Biochemist: A tryptophan in one of the target's strands pairs backbone to backbone with an antibody loop. The target is the PKD domain of mouse low-density lipoprotein receptor-related protein 11: PVSKAGKDVVLHLPTDGVVLDGRESSDDHAIVLYEWTLQQGDPSSVDMKVPQPGTLRLSRLKEGAYIFQLTVTDSVGQRSSDNVSVTVLPRPYST

The starting antibody Fv is: VH: QVQLVQSGAEVKKPGASVKVSCKAFGYTFTEYLNHWVRQAPGQGLEWVGWITPYNAIINYAQKFQGRVTMTRDTSISTAYMELSRLRSDDTAVYYCARGDFTIIGMDIWGQGTMVTVSS VL: DIQMTQSPSSVSASVGDRVTIACRASESVERRLNWYQQRPGKAPQLLIYAASRLESGVPSRFSGSGSGTDFTLTINSLQPEDFATYYCQQYWGLSTTFGGGTKLEIK

In silico complex, binder last:
């Protein structure tokens, strides 16, 4: 399989949510499992939900840098992983 | 509250089948995996398989391939496990458990269903 | 399939003791390892996930460490409610395997 976690994301507060979409991941043997894990960043500073296989909805993100990993597994048990970064910046021109 | 509630204890004869239900409360059933795990009296945990309620993708442990069927009914947030051609060494407590795609663990377990197979 | 070996199979300890339980995988599972606690007559409960992260509500006296094939669960300052059986679980691929369990008994 080939995992595709999508393009890196930059957000500026007050925007604190984004949906990561890994459904462009591909394989000769159909993907049967999508897993999203936080590789870098504080897990208490983000809400993670999986509304459907292959997607990850992030909300209540705090300022900082996060790395999320999408691991996909096909029907014969072969795996691939891809990382995506989410960077959350403070409001531009501080108020 | 988040919980899984399983059907009641069953007593079966060798050769019969059993179907155990597992109803989800307090969370969106289709956003998680559903696992089945059994435990024979005095023994350890043995994974039986999982199903993804969203689209009914299934993976069975090799030991149970050909004898187990996992299904679900999303309209009533319920998962099912059916084990056929029962034998005495299938006597165990059968648990359902919720799997999380983000922490990759079985974070919510049902109360267990005792299945006794005796001749 | 990946075999999980827990040691010891049982341990006898007193309230206040520190206990370490080991889990070894037959091949690398990276950090895809969970620990569960099962009190007598009860369903298992998730204790630690991703080798070292505590599940919500789990006391800080529990800790997990390890990566690859060798993992440990440590309980600092045992409490009466900690006398239970502990299982590790790998989830490297589509299938998962539990260790054989470690029974922690009161001395």
């Amino acid at each position: 399989p080939v995992s595709k976690a999508g393009k890196d994301v930059v957000l500026h507060l007050p925007t604190d949510g984004v949906v990561l979409d890994g459904r462009e991941s591909s394989d000769d043997h159909a993907i049967v499992l999508y897993e999203w894990t936080l590789q870098q960043g504080d897990p208490s500073s983000v809400d993670m939900k999986v509304p459907q296989p292959g997607t990850l909805r992030l909300s209540r993100l705090k300022e900082g840098a996060y790395i999320f990993q999408l691991t996909v597994t096909d029907s014969v048990g072969q795996r691939s992983s891809d990382n995506v970064s989410v960077t959350v910046l403070p409001r531009p021109y501080s108020t | 509250q988040v919980q899984l509630v399983q059907s009641g204890a069953e007593v079966k004869k060798p050769g019969a089948s059993v179907k155990v239900s597992c109803k989800a409360f307090g969370y969106t059933f289709t956003e998680y995996l559903n696992h089945w795990v059994r435990q024979a009296p005095g023994q350890g945990l043995e994974w039986v398989g999982w199903i993804t309620p969203y689209n009914a993708i299934i993976n069975y442990a090799q030991k149970f391939q050909g004898r187990v069927t996992m299904t679900r009914d999303t309209s009533i947030s319920t998962a099912y496990m059916e084990l056929s051609r029962l034998r005495s060494d299938d006597t165990a407590v059968y648990y359902c458990a919720r799997g999380d795609f983000t922490i990759i663990g079985m974070d919510i377990w049902g109360q267990g269903t005792m299945v006794t197979v005796s001749s | 399939d990946i075999q999980m070996t827990q040691s010891p199979s049982s341990v006898s300890a007193s309230v206040g003791d520190r206990v370490t339980i080991a889990c070894r995988a037959s091949e690398s599972v990276e950090r895809r390892l969970n620990w569960y606690q099962q009190r007598p007559g009860k369903a298992p409960q998730l204790l630690i996930y991703a080798a070292s992260r505590l599940e919500s509500g789990v006391p800080s006296r529990f800790s997990g460490s390890g990566s690859g094939t060798d993992f440990t669960l440590t309980i600092n300052s045992l409490q009466p409610e900690d006398f239970a059986t502990y299982y590790c679980q790998q989830y490297w691929g589509l299938s998962t395997t539990f260790g054989g369990g470690t029974k922690l008994e009161i001395k």

Structural biologist: Every structure and every shift in binding here is predicted rather than measured. Numbering is sequential along each chain. HC and LC mark the binder's heavy and light chains; unmarked residues are the target's.

Biochemist: The first step changes HC threonine 52, which has no steady target contact, to asparagine. Should I worry about binding?

Structural biologist: No, it is predicted to improve, and this becomes the reference, the design we build on and compare against. HC Asn52 only grazes Pro53, which hardly explains the gain.

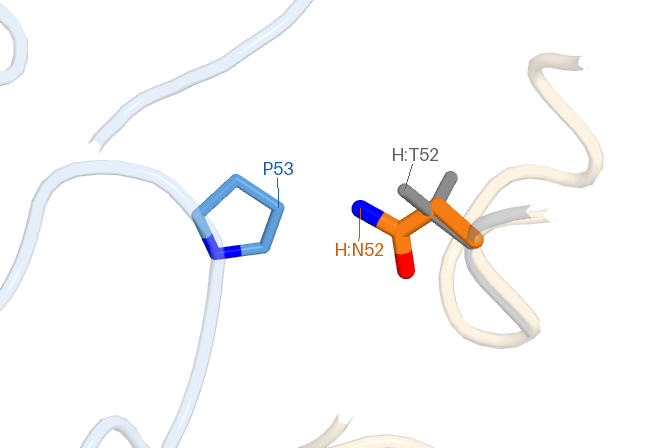
HC threonine 52 to asparagine near Pro53, with the old side chain gray, the new one orange and target residues blue. Throughout, dashed lines are the polar contacts of just the one model drawn; the discussion ignores those that don't recur across predictions.

Biochemist: HC Ile104 rests against Glu35 and Thr37. Does changing it to leucine do anything?

Structural biologist: Not really; the prediction is neutral, and the reference stays. Leucine meets the same residues, so either aliphatic shape seems to fit.

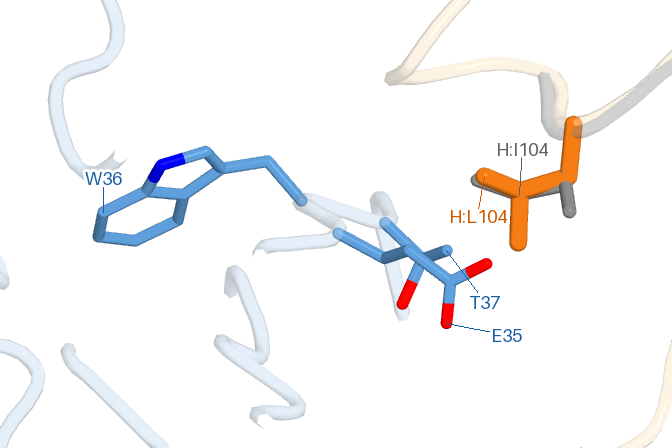
HC isoleucine 104 to leucine, with Glu35, Trp36 and Thr37.

Biochemist: Does HC glutamate 31 to lysine, where the glutamate contacts Val50 and Pro51, undermine the reference?

Structural biologist: Yes, predicted binding is far worse. No reliable pose emerges, so blaming the charge reversal is only an inference.

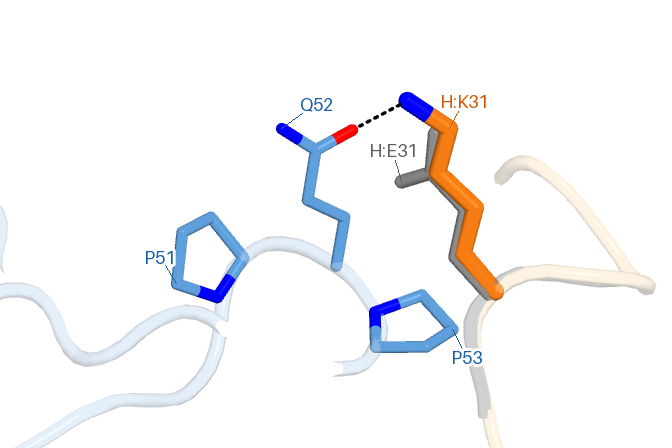
HC glutamate 31 to lysine near Pro51, Gln52 and Pro53, with the old binder overlaid on the new pose.

Biochemist: LC Arg53 hydrogen-bonds to the Leu38 backbone. Does changing it to phenylalanine destabilize the association?

Structural biologist: Yes, the modelled association is less stable. The ring finds no lasting contact, and may be too rigid and hydrophobic for this spot.

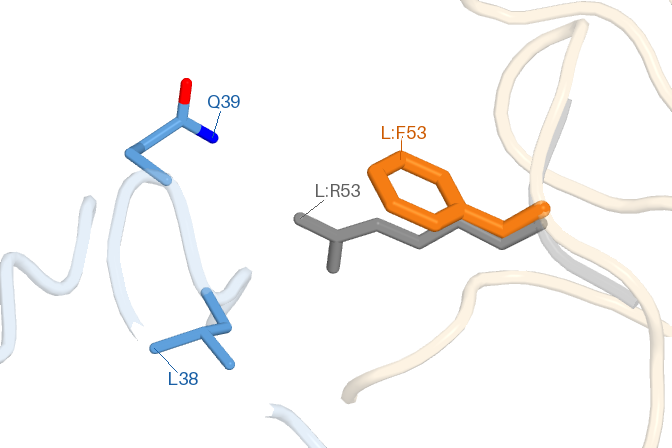
LC arginine 53 to phenylalanine, with Leu38 and Gln39.

Biochemist: LC Arg32 forms a salt bridge with Glu35 and, like LC Trp92, lies against Arg79. Do LC arginine 32 to glutamate and LC tryptophan 92 to isoleucine make a better or worse binder?

Structural biologist: A far worse one is predicted, with no trustworthy pose. An acid facing Glu35 could be repelled, but the two changes aren't separated.

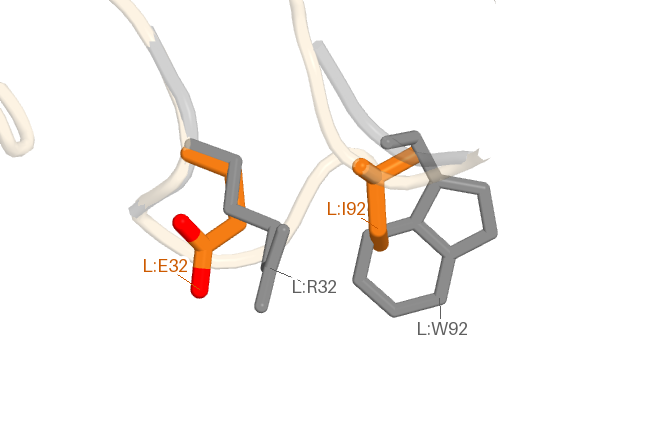
LC arginine 32 to glutamate and LC tryptophan 92 to isoleucine, with the old binder overlaid on the new pose.

Biochemist: What's the verdict on HC isoleucine 104 to leucine, at Glu35 and Thr37, plus LC tyrosine 91 to serine, where the tyrosine has no steady contact?

Structural biologist: Favourable: predicted binding improves, and both enter the reference. HC Leu104 keeps those contacts, while LC Ser91 just brushes Glu35. Leucine alone is neutral, so removing the bulky tyrosine probably helps, perhaps by letting the loops settle.

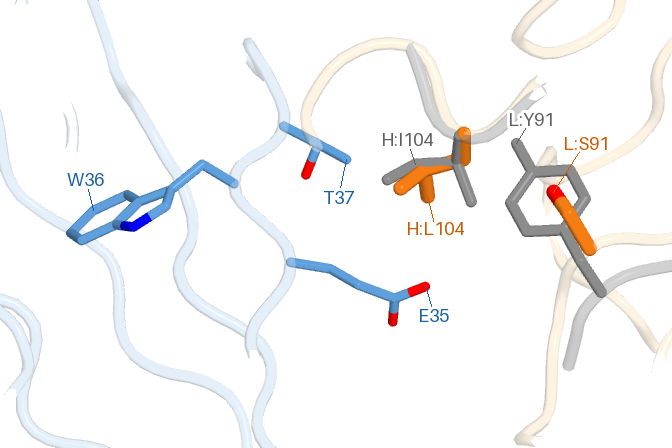
HC isoleucine 104 to leucine and LC tyrosine 91 to serine, with Glu35, Trp36 and Thr37.

Biochemist: HC Thr102 touches Trp36 and Met48, and LC Arg53 bonds to Leu38. Might HC threonine 102 to isoleucine with LC arginine 53 to asparagine damage binding?

Structural biologist: Yes, it is predicted to worsen. HC Ile102 reaches Met48, Lys49, Val50 and Leu56, and HC Glu31 gains a salt bridge to Lys49, but LC Asn53 has no steady contact. This step alone can't assign blame.

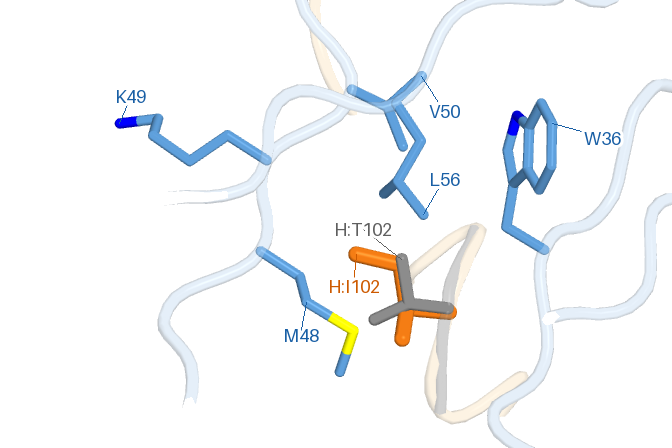
HC threonine 102 to isoleucine, with Trp36, Met48, Lys49, Val50 and Leu56.

Biochemist: LC Glu55 has no steady contact, while LC Trp92 lies against Arg79 and bonds to it through the backbone. Do LC glutamate 55 to glutamine and LC tryptophan 92 to leucine affect binding at all?

Structural biologist: Yes, they strengthen predicted binding, and both join the reference. LC Leu92 still meets Arg79, without the hydrogen bond, and LC Gln55 makes no regular contact. The contacts don't explain the gain.

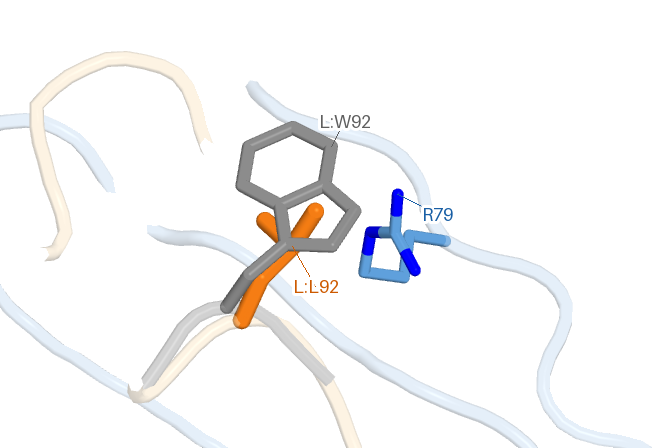
LC tryptophan 92 to leucine, with Arg79.

Biochemist: Does returning LC leucine 92 to tryptophan, against Arg79, undermine that?

Structural biologist: No, it keeps pace in the predictions, and the reference retains leucine. The backbone hydrogen bond returns, while LC Arg32 sits near the like-charged Arg79. The tie suggests LC Gln55 supplies the previous gain.

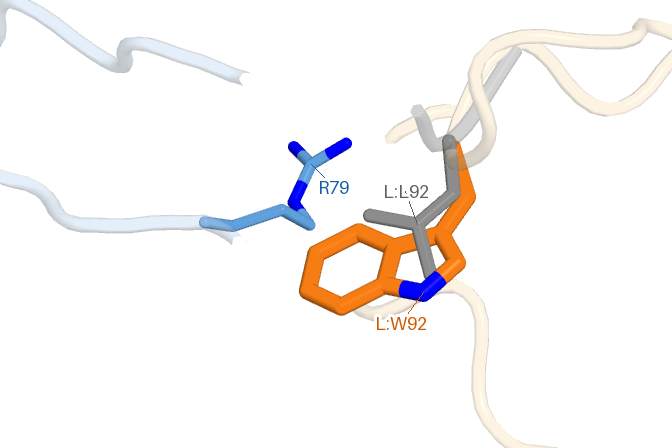
LC leucine 92 to tryptophan, with Arg79.

Biochemist: HC Tyr54 covers Gln52 and Pro53, and LC Leu92 touches Arg79. Do HC tyrosine 54 to tryptophan and LC leucine 92 to glutamate loosen the association?

Structural biologist: Yes, it is computed to be less stable. Both positions keep their partners, and LC Glu92 even adds a salt bridge to Arg79, though LC Arg32 comes near that positive charge. Either change could be responsible.

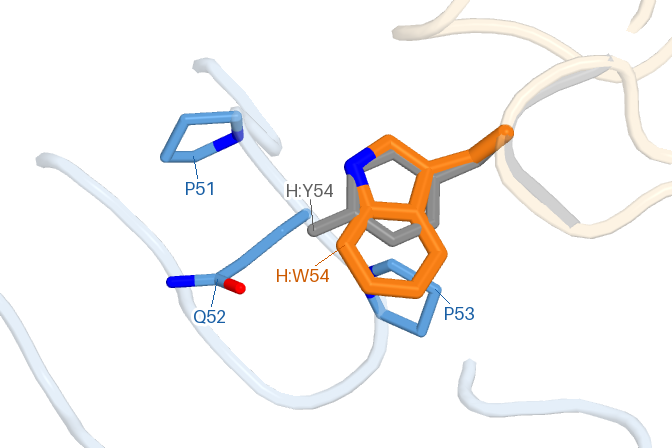
HC tyrosine 54 to tryptophan, with Pro51, Gln52 and Pro53.

Biochemist: HC Glu31 meets Val50 and Pro51, and HC Thr102 meets Met48. Is the binder better or worse with HC glutamate 31 to tyrosine and HC threonine 102 to isoleucine?

Structural biologist: Worse, by prediction. HC Tyr31 adds Lys49, HC Ile102 adds Trp36, Val50 and Leu56, and HC Trp50 reaches Leu33, but LC Arg53 loses its Leu38 bond. The extra bulk may shift the binder.

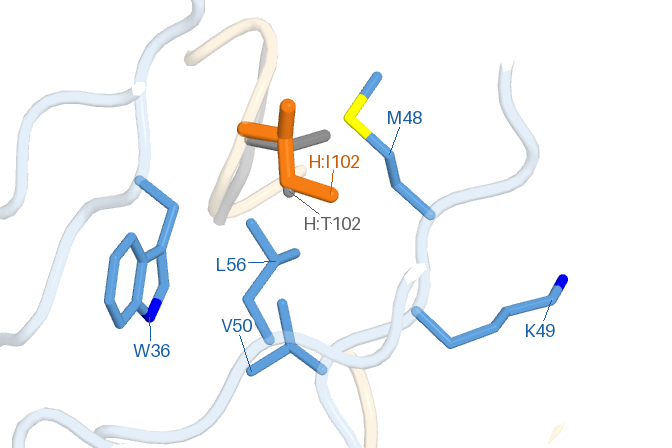
HC threonine 102 to isoleucine, with Trp36, Met48, Val50 and Leu56.

Biochemist: LC Arg53 now touches Pro43 as well as bonding to Leu38. What's the verdict on changing it alone to asparagine?

Structural biologist: Neutral for predicted binding, so the reference stands. LC Asn53 only skims Pro43, and LC Arg32 stops packing against Thr71. The Leu38 bond seems dispensable, which casts suspicion on HC Ile102 in the earlier pairing with this asparagine.

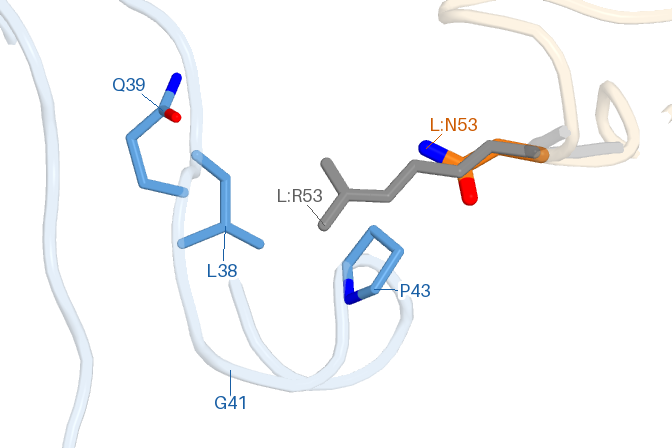
LC arginine 53 to asparagine, with Leu38, Gln39, Gly41 and Pro43.

Biochemist: LC Leu94 nestles among Val32, Leu33, Thr73 and Gly77. Should changing it to glutamate worry me?

Structural biologist: A little; binding is predicted to weaken slightly. Glutamate keeps only Thr73, and LC Arg53 loses its Leu38 bond. A charge probably suits this largely nonpolar patch less well.

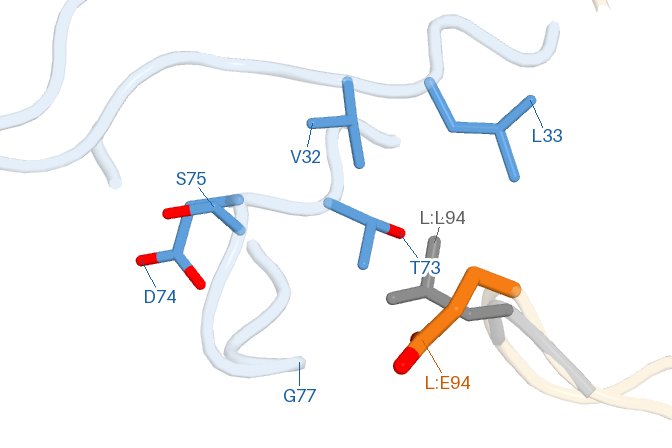
LC leucine 94 to glutamate, with Val32, Leu33, Thr73 and Gly77.

Biochemist: Take HC tyrosine 54 to methionine, at Gln52 and Pro53, with LC arginine 53 to valine, at Leu38 and Pro43. Does that do anything?

Structural biologist: Yes, it weakens modelled binding. HC Met54 keeps both partners, and LC Val53 only Pro43. LC Glu30 gains a salt bridge to Arg79 and LC Leu94 reaches Ser75, apparently without compensating. Losing the ring against Pro53 may matter, but neither change is isolated.

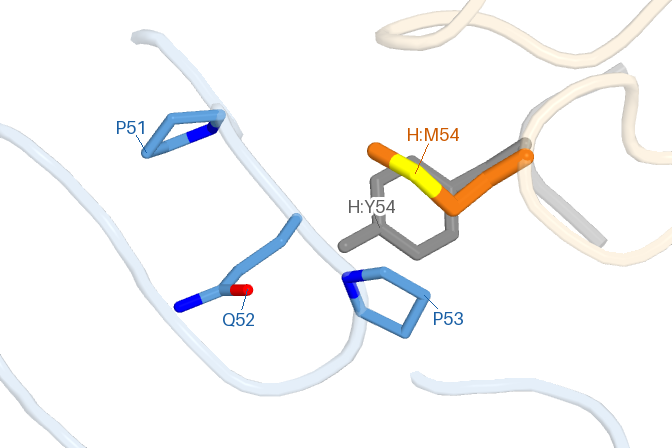
HC tyrosine 54 to methionine, with Pro51, Gln52 and Pro53.

Biochemist: HC Thr102 touches Met48, and LC Gly93 grazes Leu33, Glu35, Thr73 and Arg79. Do HC threonine 102 to methionine and LC glycine 93 to glutamine undermine the reference?

Structural biologist: Yes, predicted binding is far worse, and the pose is uncertain. Both side chains grow, so crowding at either site is plausible.

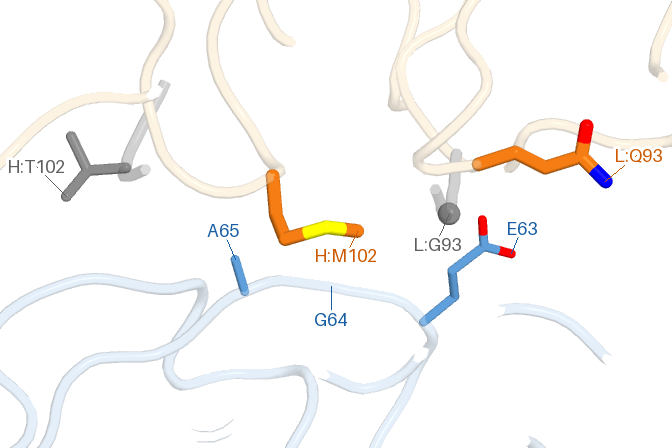
HC threonine 102 to methionine and LC glycine 93 to glutamine, with Glu63, Gly64 and Ala65, and the old binder overlaid on the new pose.

Biochemist: LC Ser52 has no steady contact. Does changing it to asparagine make the association less stable?

Structural biologist: No, computed stability is about the same, and the reference stays. Asparagine finds no regular partner either, which may be why, although LC Arg32 loses its packing against Thr71.

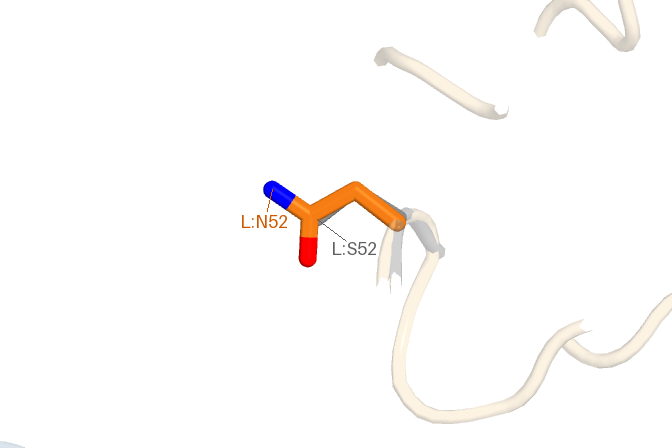
LC serine 52 to asparagine, with no target residue close enough to draw.

Biochemist: Does HC leucine 104 to histidine, against Glu35 and Thr37, give a better or worse binder?

Structural biologist: A worse one is expected. Histidine hydrogen-bonds to Glu35, Thr37 and the Trp36 backbone. HC Trp50 reaches Leu33, LC Arg53 swaps its Leu38 bond for Gly41, and LC Arg32 stops packing against Thr71. The new bonds may not repay the cost of burying a polar ring.

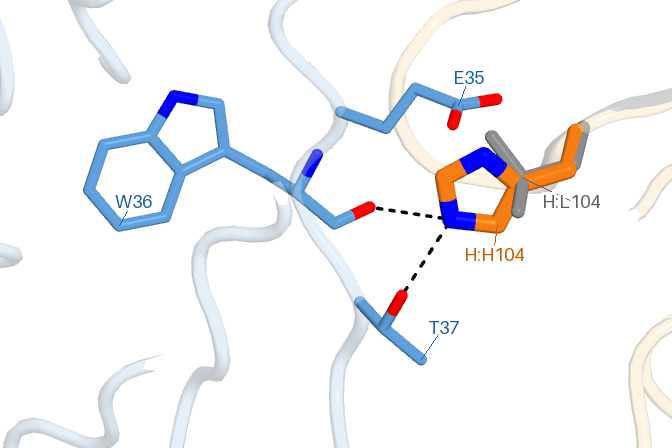
HC leucine 104 to histidine, with Glu35, Trp36 and Thr37.

Biochemist: Which design ranks best overall?

Structural biologist: The one carrying HC Asn52, HC Leu104, LC Ser91, LC Gln55 and LC Leu92. It is predicted to bind far better than the start, with a confidently modelled interface: VH: QVQLVQSGAEVKKPGASVKVSCKAFGYTFTEYLNHWVRQAPGQGLEWVGWINPYNAIINYAQKFQGRVTMTRDTSISTAYMELSRLRSDDTAVYYCARGDFTILGMDIWGQGTMVTVSS VL: DIQMTQSPSSVSASVGDRVTIACRASESVERRLNWYQQRPGKAPQLLIYAASRLQSGVPSRFSGSGSGTDFTLTINSLQPEDFATYYCQQSLGLSTTFGGGTKLEIK

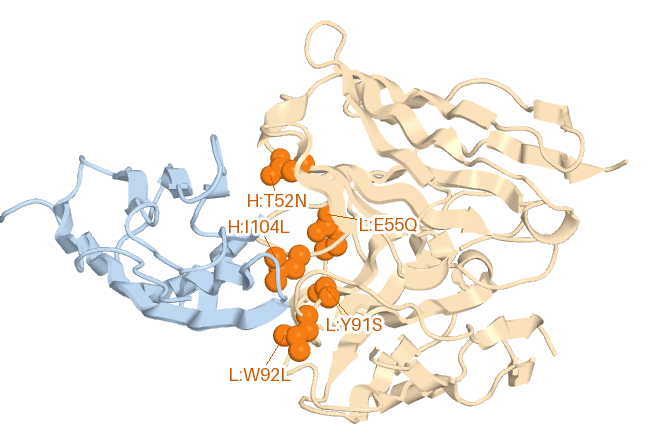
The final complex, with the target pale blue, the binder pale orange and side chains that differ from the start as orange spheres.

Biochemist: So what does this target want?

Structural biologist: The predictions favour aliphatic side chains at HC 104, against Glu35 and Thr37, and at LC 94, against Val32 and Leu33. Leucine or tryptophan serves at LC 92, against Arg79. The favoured interface keeps LC Arg32 paired with Glu35, HC Glu31 on Val50 and Pro51, and HC Tyr54 on Gln52 and Pro53. HC Phe101 bonds to the Trp36 backbone and HC Ile57 touches Val32, though neither is varied. Polar HC Asn52, and probably LC Ser91 and LC Gln55, help with little or no direct contact.

The predictions disfavour lysine at HC 31, histidine at HC 104, phenylalanine at LC 53 and, mildly, glutamate at LC 94. Paired changes also caution against an acid at LC 32 and against enlarging HC Thr102 or LC Gly93. Extra contacts alone don't ensure better predicted binding.